User: How can a nanobody grip a surface that mixes flexible loops, prolines, aromatic rings and charged side chains? The target is a DUF985 domain-containing protein.

Target: MGERPELAAVLDMQPHPEGGWYRETWRSPVEFTPSGYGDTRAAATSIHFLLLPGERSAPHTVRSDELWFWHRGGPLLLNIDGEEIVLGPDVEHGQLLQAVVPGGVSQAARPAGDEYVLVSCIVSPGFDFADFRLD

Starting nanobody: QVQLQESGGGLVQAGGSLRLSCAASGSISDYAIIGWYRQAPGKQRELVAAIYSSGKTEYANSVKGRFTISRDNAANTVYLQMNSLKPEDTAVYYCNVVSYDEDTGFDFYWGQGTQVTVSS

Predicted structure:
Amino acid sequence: MGERPELAAVLDMQPHPEGGWYRETWRSPVEFTPSGYGDTRAAATSIHFLLLPGERSAPHTVRSDELWFWHRGGPLLLNIDGEEIVLGPDVEHGQLLQAVVPGGVSQAARPAGDEYVLVSCIVSPGFDFADFRLD
Amino acid sequence: QVQLQESGGGLVQAGGSLRLSCAASGSISDYAIIGWYRQAPGKQRELVAAIYSSGKTEYANSVKGRFTISRDNAANTVYLQMNSLKPEDTAVYYCNVVSYDEDTGFDFYWGQGTQVTVSS
Repeated sequence: MGERPELAAVLDMQPHPEGGWYRETWRSPVEFTPSGYGDTRAAATSIHFLLLPGERSAPHTVRSDELWFWHRGGPLLLNIDGEEIVLGPDVEHGQLLQAVVPGGVSQAARPAGDEYVLVSCIVSPGFDFADFRLD
Repeated sequence: QVQLQESGGGLVQAGGSLRLSCAASGSISDYAIIGWYRQAPGKQRELVAAIYSSGKTEYANSVKGRFTISRDNAANTVYLQMNSLKPEDTAVYYCNVVSYDEDTGFDFYWGQGTQVTVSS
């Protein structure tokens, strides 16, 4: 792979298996075994997640609940089980600053326009690759 | 255009080992991520292991210490060494490549899968 895009390099991000760029920003030191998971998880994890114009988060499922928090750039189209939500700054016209994707529900995302989108994603119980599935 | 071919699956007793191979038609040193996924009957395809272009590796908690992902760039092949196999590891295993190009962005490629069956 060649050089990372400038913004991904500045934020020290790496490619995500779903597409886009991410960096884990926090992993709770509190661990437990959630009912039905079969092994331990952190209580929660958080990442910064970046989509540049033309990029997308491919359709995928995470076992745990995932919260998306919009930070900057353009609006994000977030698809939750076929329902499209718009994350972004224009709260007066129906854009949301955050949304919850329930665990086990298919999700996908892309920038609505030609601007990048920077968000945080928080997963609780915390993220493990065993919980991640591309559709 | 990348084509992926898995091999090395089969029937094995619990506690045994298998090594899966994924041969790629393009250079694997140019890819952003190469991963192994598995799909058990009636379940969704889940990520098992990944290796990044940097050489960093990631594993699902359920396979840490038992499975090892590695690559051989000269052979253009990625491996999944699976030790101490359990019946719960029974699944079709798929190779996945995530490529990145500055002009065209991310692309995703899948192999056809190889069956792993672990008997008790």

Advisor: It must cover nonpolar patches without stranding polar groups away from water. Every structure here, and every verdict that binding rises, falls or holds, is computed rather than measured. Numbering is sequential along each chain, and mutations are always in the binder.

User: What does Y31D+A32L+E58D+F108S do?

Advisor: The predicted effect is strongly negative, and no reliable pose emerges. In CDR3, F108 lies against target E18, G19 and A58, which a small serine probably cannot cover, but any of the mutations could be responsible.

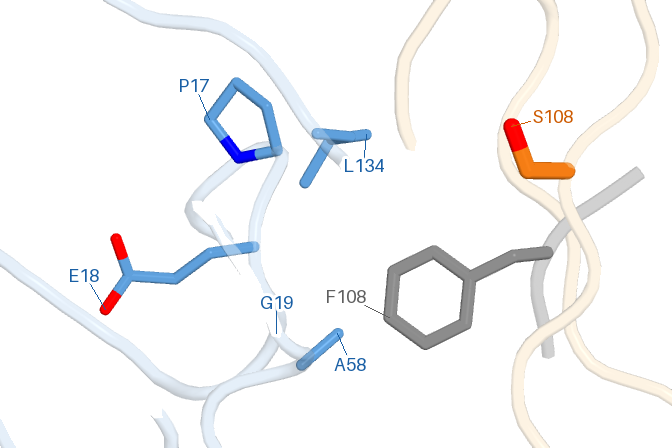
F108S near target E18, G19 and A58, with the old side chain gray, the new one orange and target residues blue. Dashes in these pictures mark polar contacts in a single prediction; a bond that most other predictions lack is treated as absent in the text.

User: And Y31W+Y52K+K56V+F108Y?

Advisor: It is far less likely to bind than the start, by the model, and its placement is uncertain. Lysine cannot reproduce the ring of Y52 in CDR2, which meets target Q14 and hydrogen-bonds to target Y22, though that is only one possible cause.

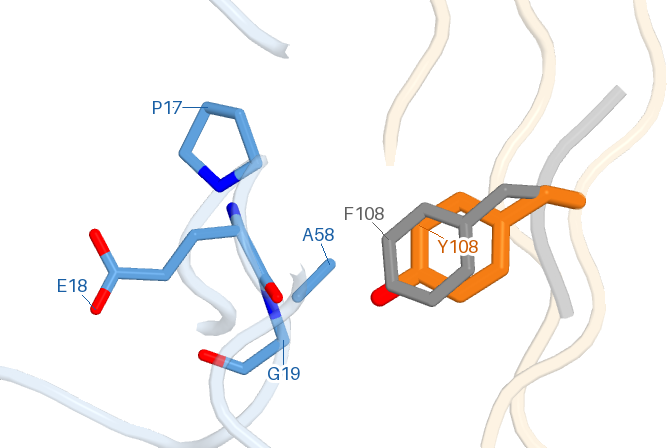
F108Y beside target P17, E18, G19 and A58.

User: What about I33F, in CDR1?

Advisor: The modelled interaction gets stronger, making this the best design so far. I33 touches target P15, H16 and P17, whereas F33 concentrates on P17, plausibly because aromatic faces stack well against proline. Binder S29 and D30 lose their backbone bonds to target M1, while binder Y31 gains target G2 and E3.

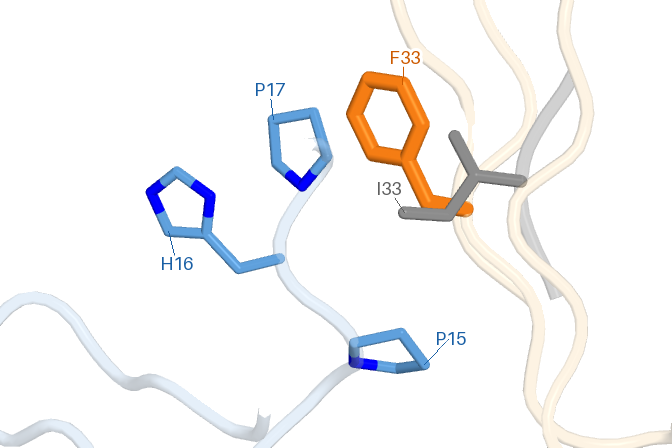
I33F beside target P15, H16 and P17.

User: With F33 in place, how does Y31I fare?

Advisor: It underperforms badly in silico and finds no dependable pose. Y31 spreads across target M1 through R4 and W21, a surface that branched isoleucine may be unable to span.

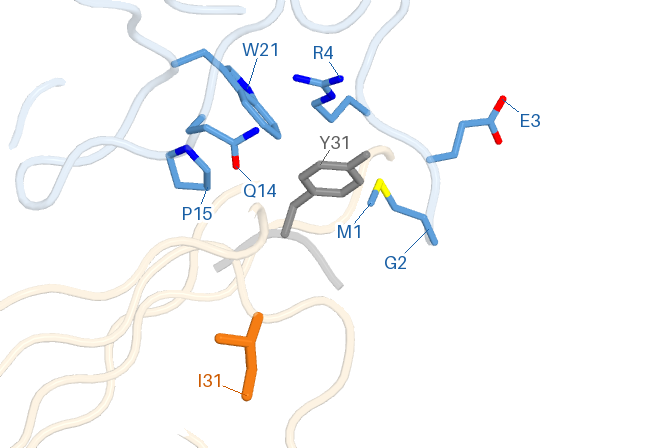
Y31I, laid onto the earlier pose, near target M1 through R4 and W21.

User: What happens with Y52K+E58R+F106I+F108Y?

Advisor: The modelled interaction gets much weaker, with no trustworthy arrangement. In CDR3, F106 rests against target P15, G19, G20, W21 and E55. Glycines expose flat backbone that should suit a ring better than isoleucine, but this trial cannot isolate that effect.

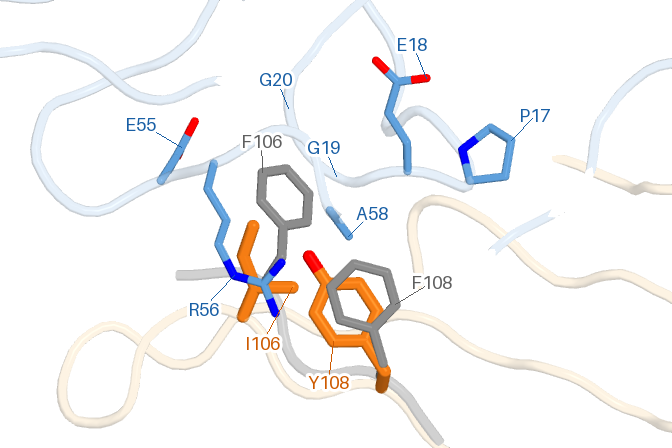
F106I+F108Y, laid onto the earlier pose, near target E18, G19, G20 and A58.

User: And D30Y+Y52D+V98L+F106I?

Advisor: Binding becomes far less likely, by the model, and the pose is unresolved. Binder V98 shares target P17 with F33, so leucine might crowd that spot. The rings at binder positions 52 and 106 also disappear, leaving the cause open.

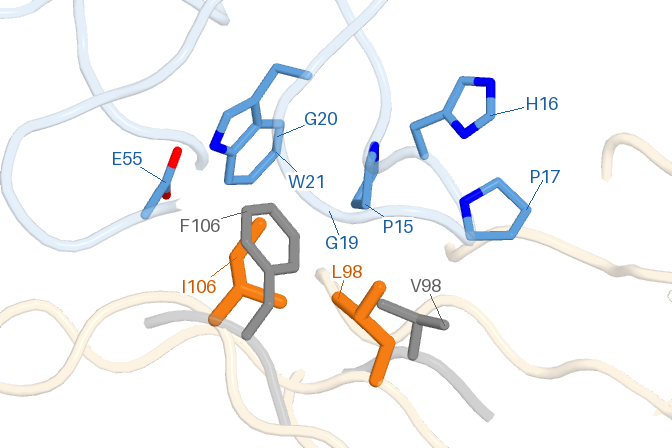
F106I+V98L near target P15, P17, G19 and W21.

User: How about Y31P+A50G+S53D+F106I?

Advisor: The predicted effect is heavily negative, without a credible complex. Proline constrains CDR1, glycine removes the methyl that binder A50 sets against target F129, and F106 loses its ring. Any of these could contribute.

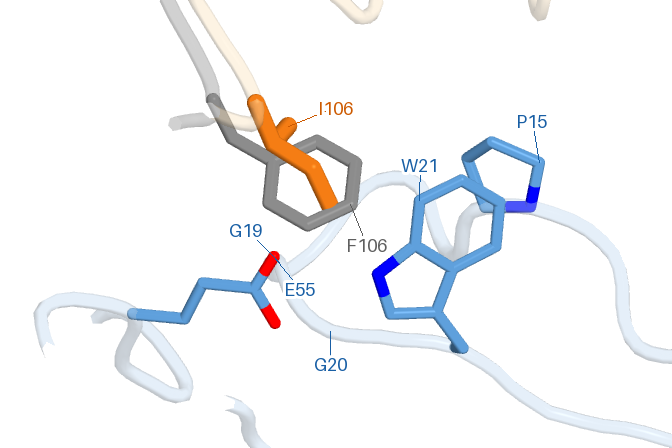
F106I beside target P15, G19, G20, W21 and E55.

User: What comes of Y31R+F33L+Y100H+F106H?

Advisor: It greatly underperforms the best design so far in silico, with no settled pose. Binder Y31, Y100 and F106 all touch target W21, and their more polar replacements may suit its indole poorly. F33L changes the target P17 contact site too, so blame cannot be assigned.

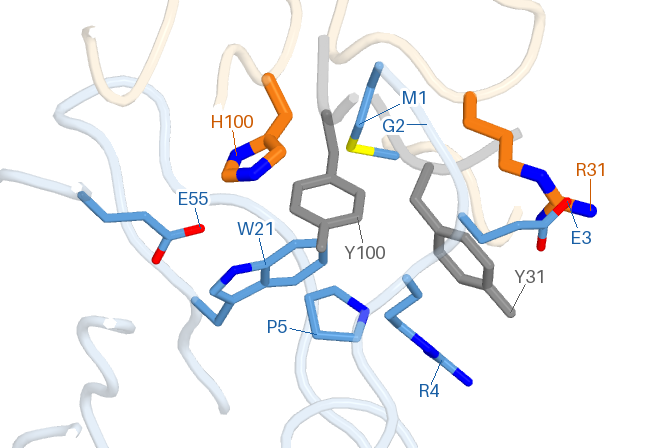
Y31R+Y100H near target R4, P5 and W21.

User: What does D30S do alone?

Advisor: The modelled interaction is about unchanged, so D30 stays. Aspartate touches target M1 and G2 and hydrogen-bonds to the G2 backbone, while serine makes no lasting contact. Those contacts seem dispensable, although a new bond from binder E58 to target Y22 may compensate.

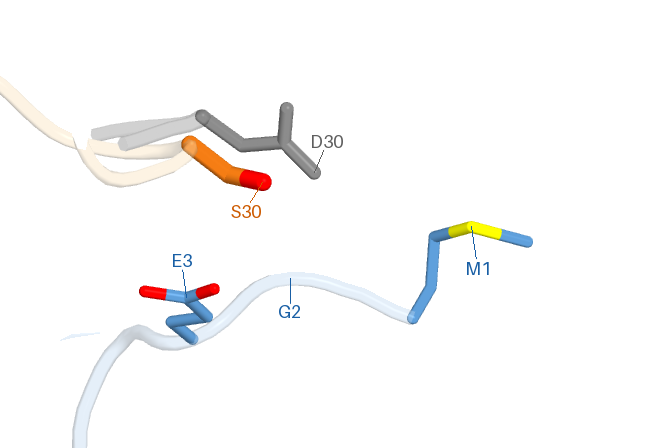
D30S near target M1, G2 and E3.

User: And F33I+S53K+Y100K+F106R?

Advisor: It is much less likely to bind, by the model, and cannot be placed reliably. It undoes I33F and puts charges where binder rings cover target P5, P15 and W21. Shielding those charges from water could be costly, though their share is unknown.

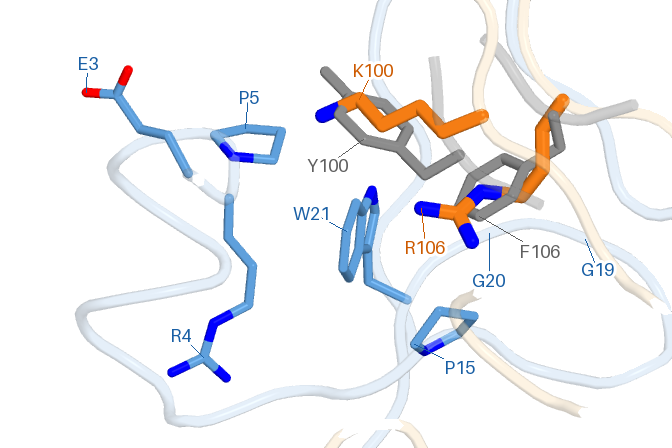
F106R+Y100K, laid onto the earlier pose, near target P5, P15 and W21.

User: What about E58L, in CDR2?

Advisor: The predicted effect is sharply negative, and the pose becomes uncertain. E58 lies against target F129, seemingly a good partner for leucine, so that contact does not explain the result. The carboxylate or the unbranched shape may matter.

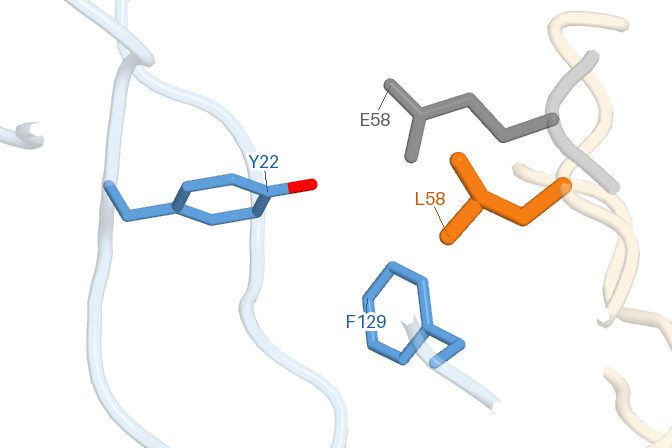
E58L beside target Y22 and F129.

User: How does F33T do?

Advisor: The modelled interaction weakens greatly. T33 leaves target P17 for P15 and hydrogen-bonds to its backbone, while binder Q44 and S54 gain bonds to target R133 and Q14, respectively. Apparently these cannot replace a ring against proline.

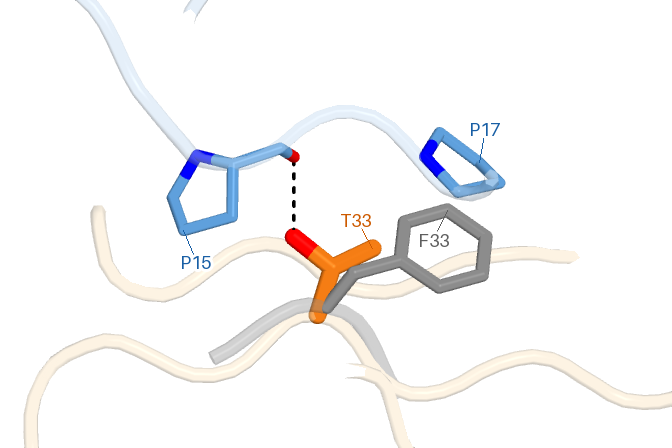
F33T beside target P15 and P17.

User: And D30N+Y31N+F33L+Y52M?

Advisor: This underperforms by a wide margin in silico, with no convincing pose. The binder gives up rings facing the target's N-terminus, P17 and Y22, but their separate costs cannot be read from this combination.

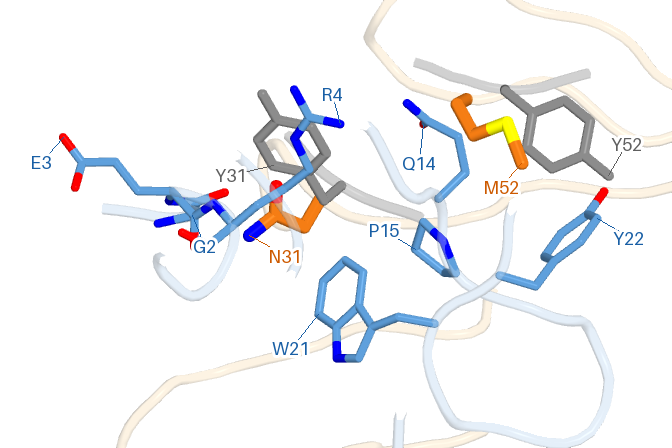
Y31N+Y52M near target E3, Q14, W21 and Y22.

User: What follows from Y100F, in CDR3?

Advisor: Binding is less likely, by the model. Both rings contact target P5 and W21, so the contacts leave the decline unexplained. The hydroxyl may suit the polar surroundings.

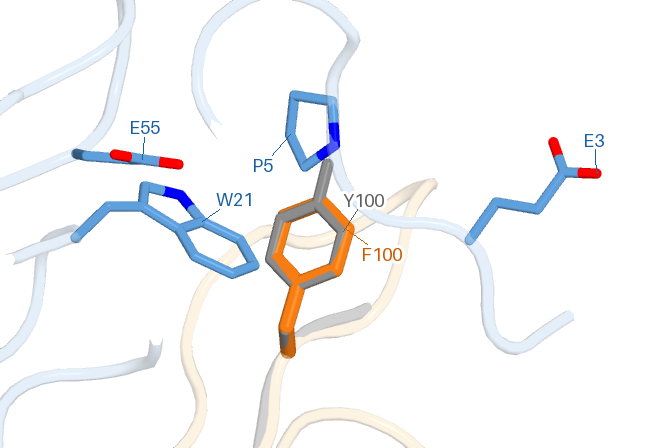
Y100F near target E3, P5, W21 and E55.

User: What about F33L by itself?

Advisor: The predicted effect is strongly negative. L33 still reaches target P17, but binder D30 and Y31 lose target G2, and Y31 also loses target E3. Hydrophobicity alone seems insufficient, and the flat ring may help position CDR1.

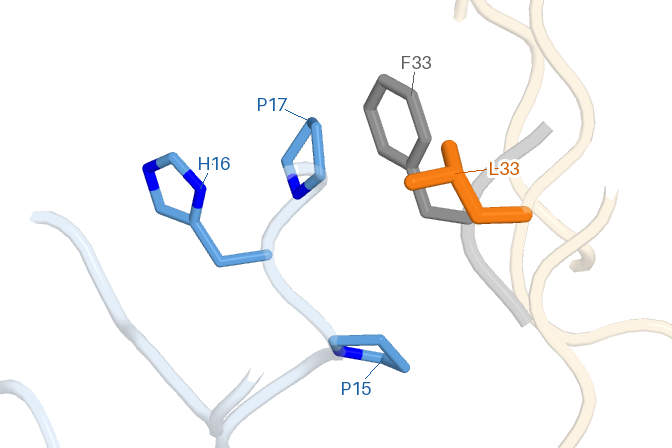
F33L beside target P15, H16 and P17.

User: And F33Y?

Advisor: The modelled interaction gets far weaker, and no clear pose remains. Tyrosine keeps the ring that meets target P17, so its added hydroxyl presumably lacks room or a bonding partner.

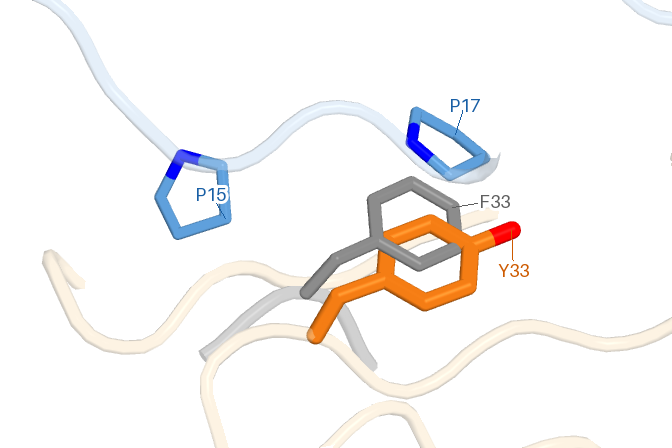
F33Y beside target P15 and P17.

User: What does D30M+Y31F+Y52I+E102R do?

Advisor: It far outperforms the best design so far in silico and is carried forward. The pose shifts. Where D30 met target M1 and G2, flexible, nonpolar M30 reaches target E3, R4, P15 and W21. F31 gives up tyrosine's broad contact and only grazes target P15. I52 trades target Q14 and Y22 for F129, a natural hydrophobic partner, which binder L47 and A50 release.

R102 only brushes target E3, but removes the like-charge pairing that E102 had with it. Binder A32 also settles against target P15, H16 and P17. Better nonpolar coverage and less repulsion may both help, but no mutation can be credited alone.

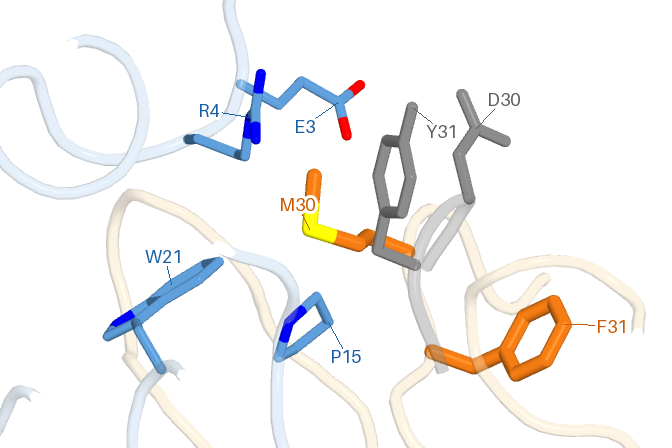
D30M+Y31F near target E3, R4, P15 and W21, with the old binder laid onto the new pose.

User: Which design is best overall?

Advisor: The one carrying D30M+Y31F+I33F+Y52I+E102R. It has a confidently predicted interface and is far more likely to bind than the start, by the model.

Final nanobody: QVQLQESGGGLVQAGGSLRLSCAASGSISMFAFIGWYRQAPGKQRELVAAIISSGKTEYANSVKGRFTISRDNAANTVYLQMNSLKPEDTAVYYCNVVSYDRDTGFDFYWGQGTQVTVSS

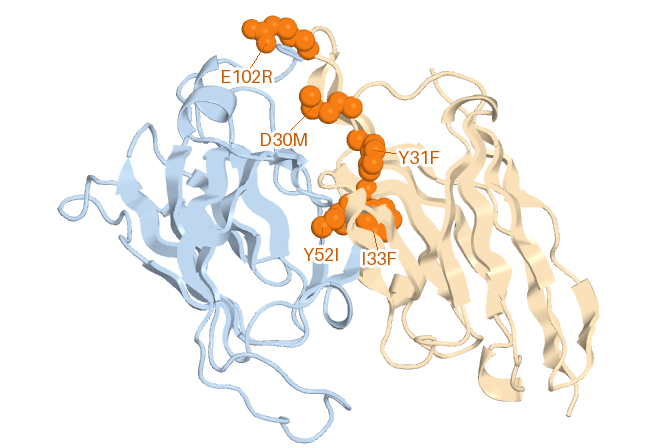
The final complex, target pale blue and binder pale orange, with side chains that differ from the start as orange spheres.

User: So what does this target want from a binder?

Advisor: The predictions favor nonpolar coverage of the target's prolines and aromatic residues. The clearest preference is phenylalanine at binder position 33, against target P17. Tyrosine beats phenylalanine at binder position 100, beside target P5 and W21, and glutamate beats leucine at 58, beside target F129.

Binder F106 and F108 cover the target's P15 to W21 stretch and seem worth keeping aromatic, though they change only in combinations. M30, F31, I52 and R102 are favored as a set. The framework adds W110 against target L134, a hydrogen bond from Q44 to target R133, and a salt bridge from K64 to target D39.

The predictions argue against aliphatic or hydroxyl-bearing residues at binder position 33, isoleucine at 31 in the earlier pose, and, more tentatively, charges replacing the rings around target W21.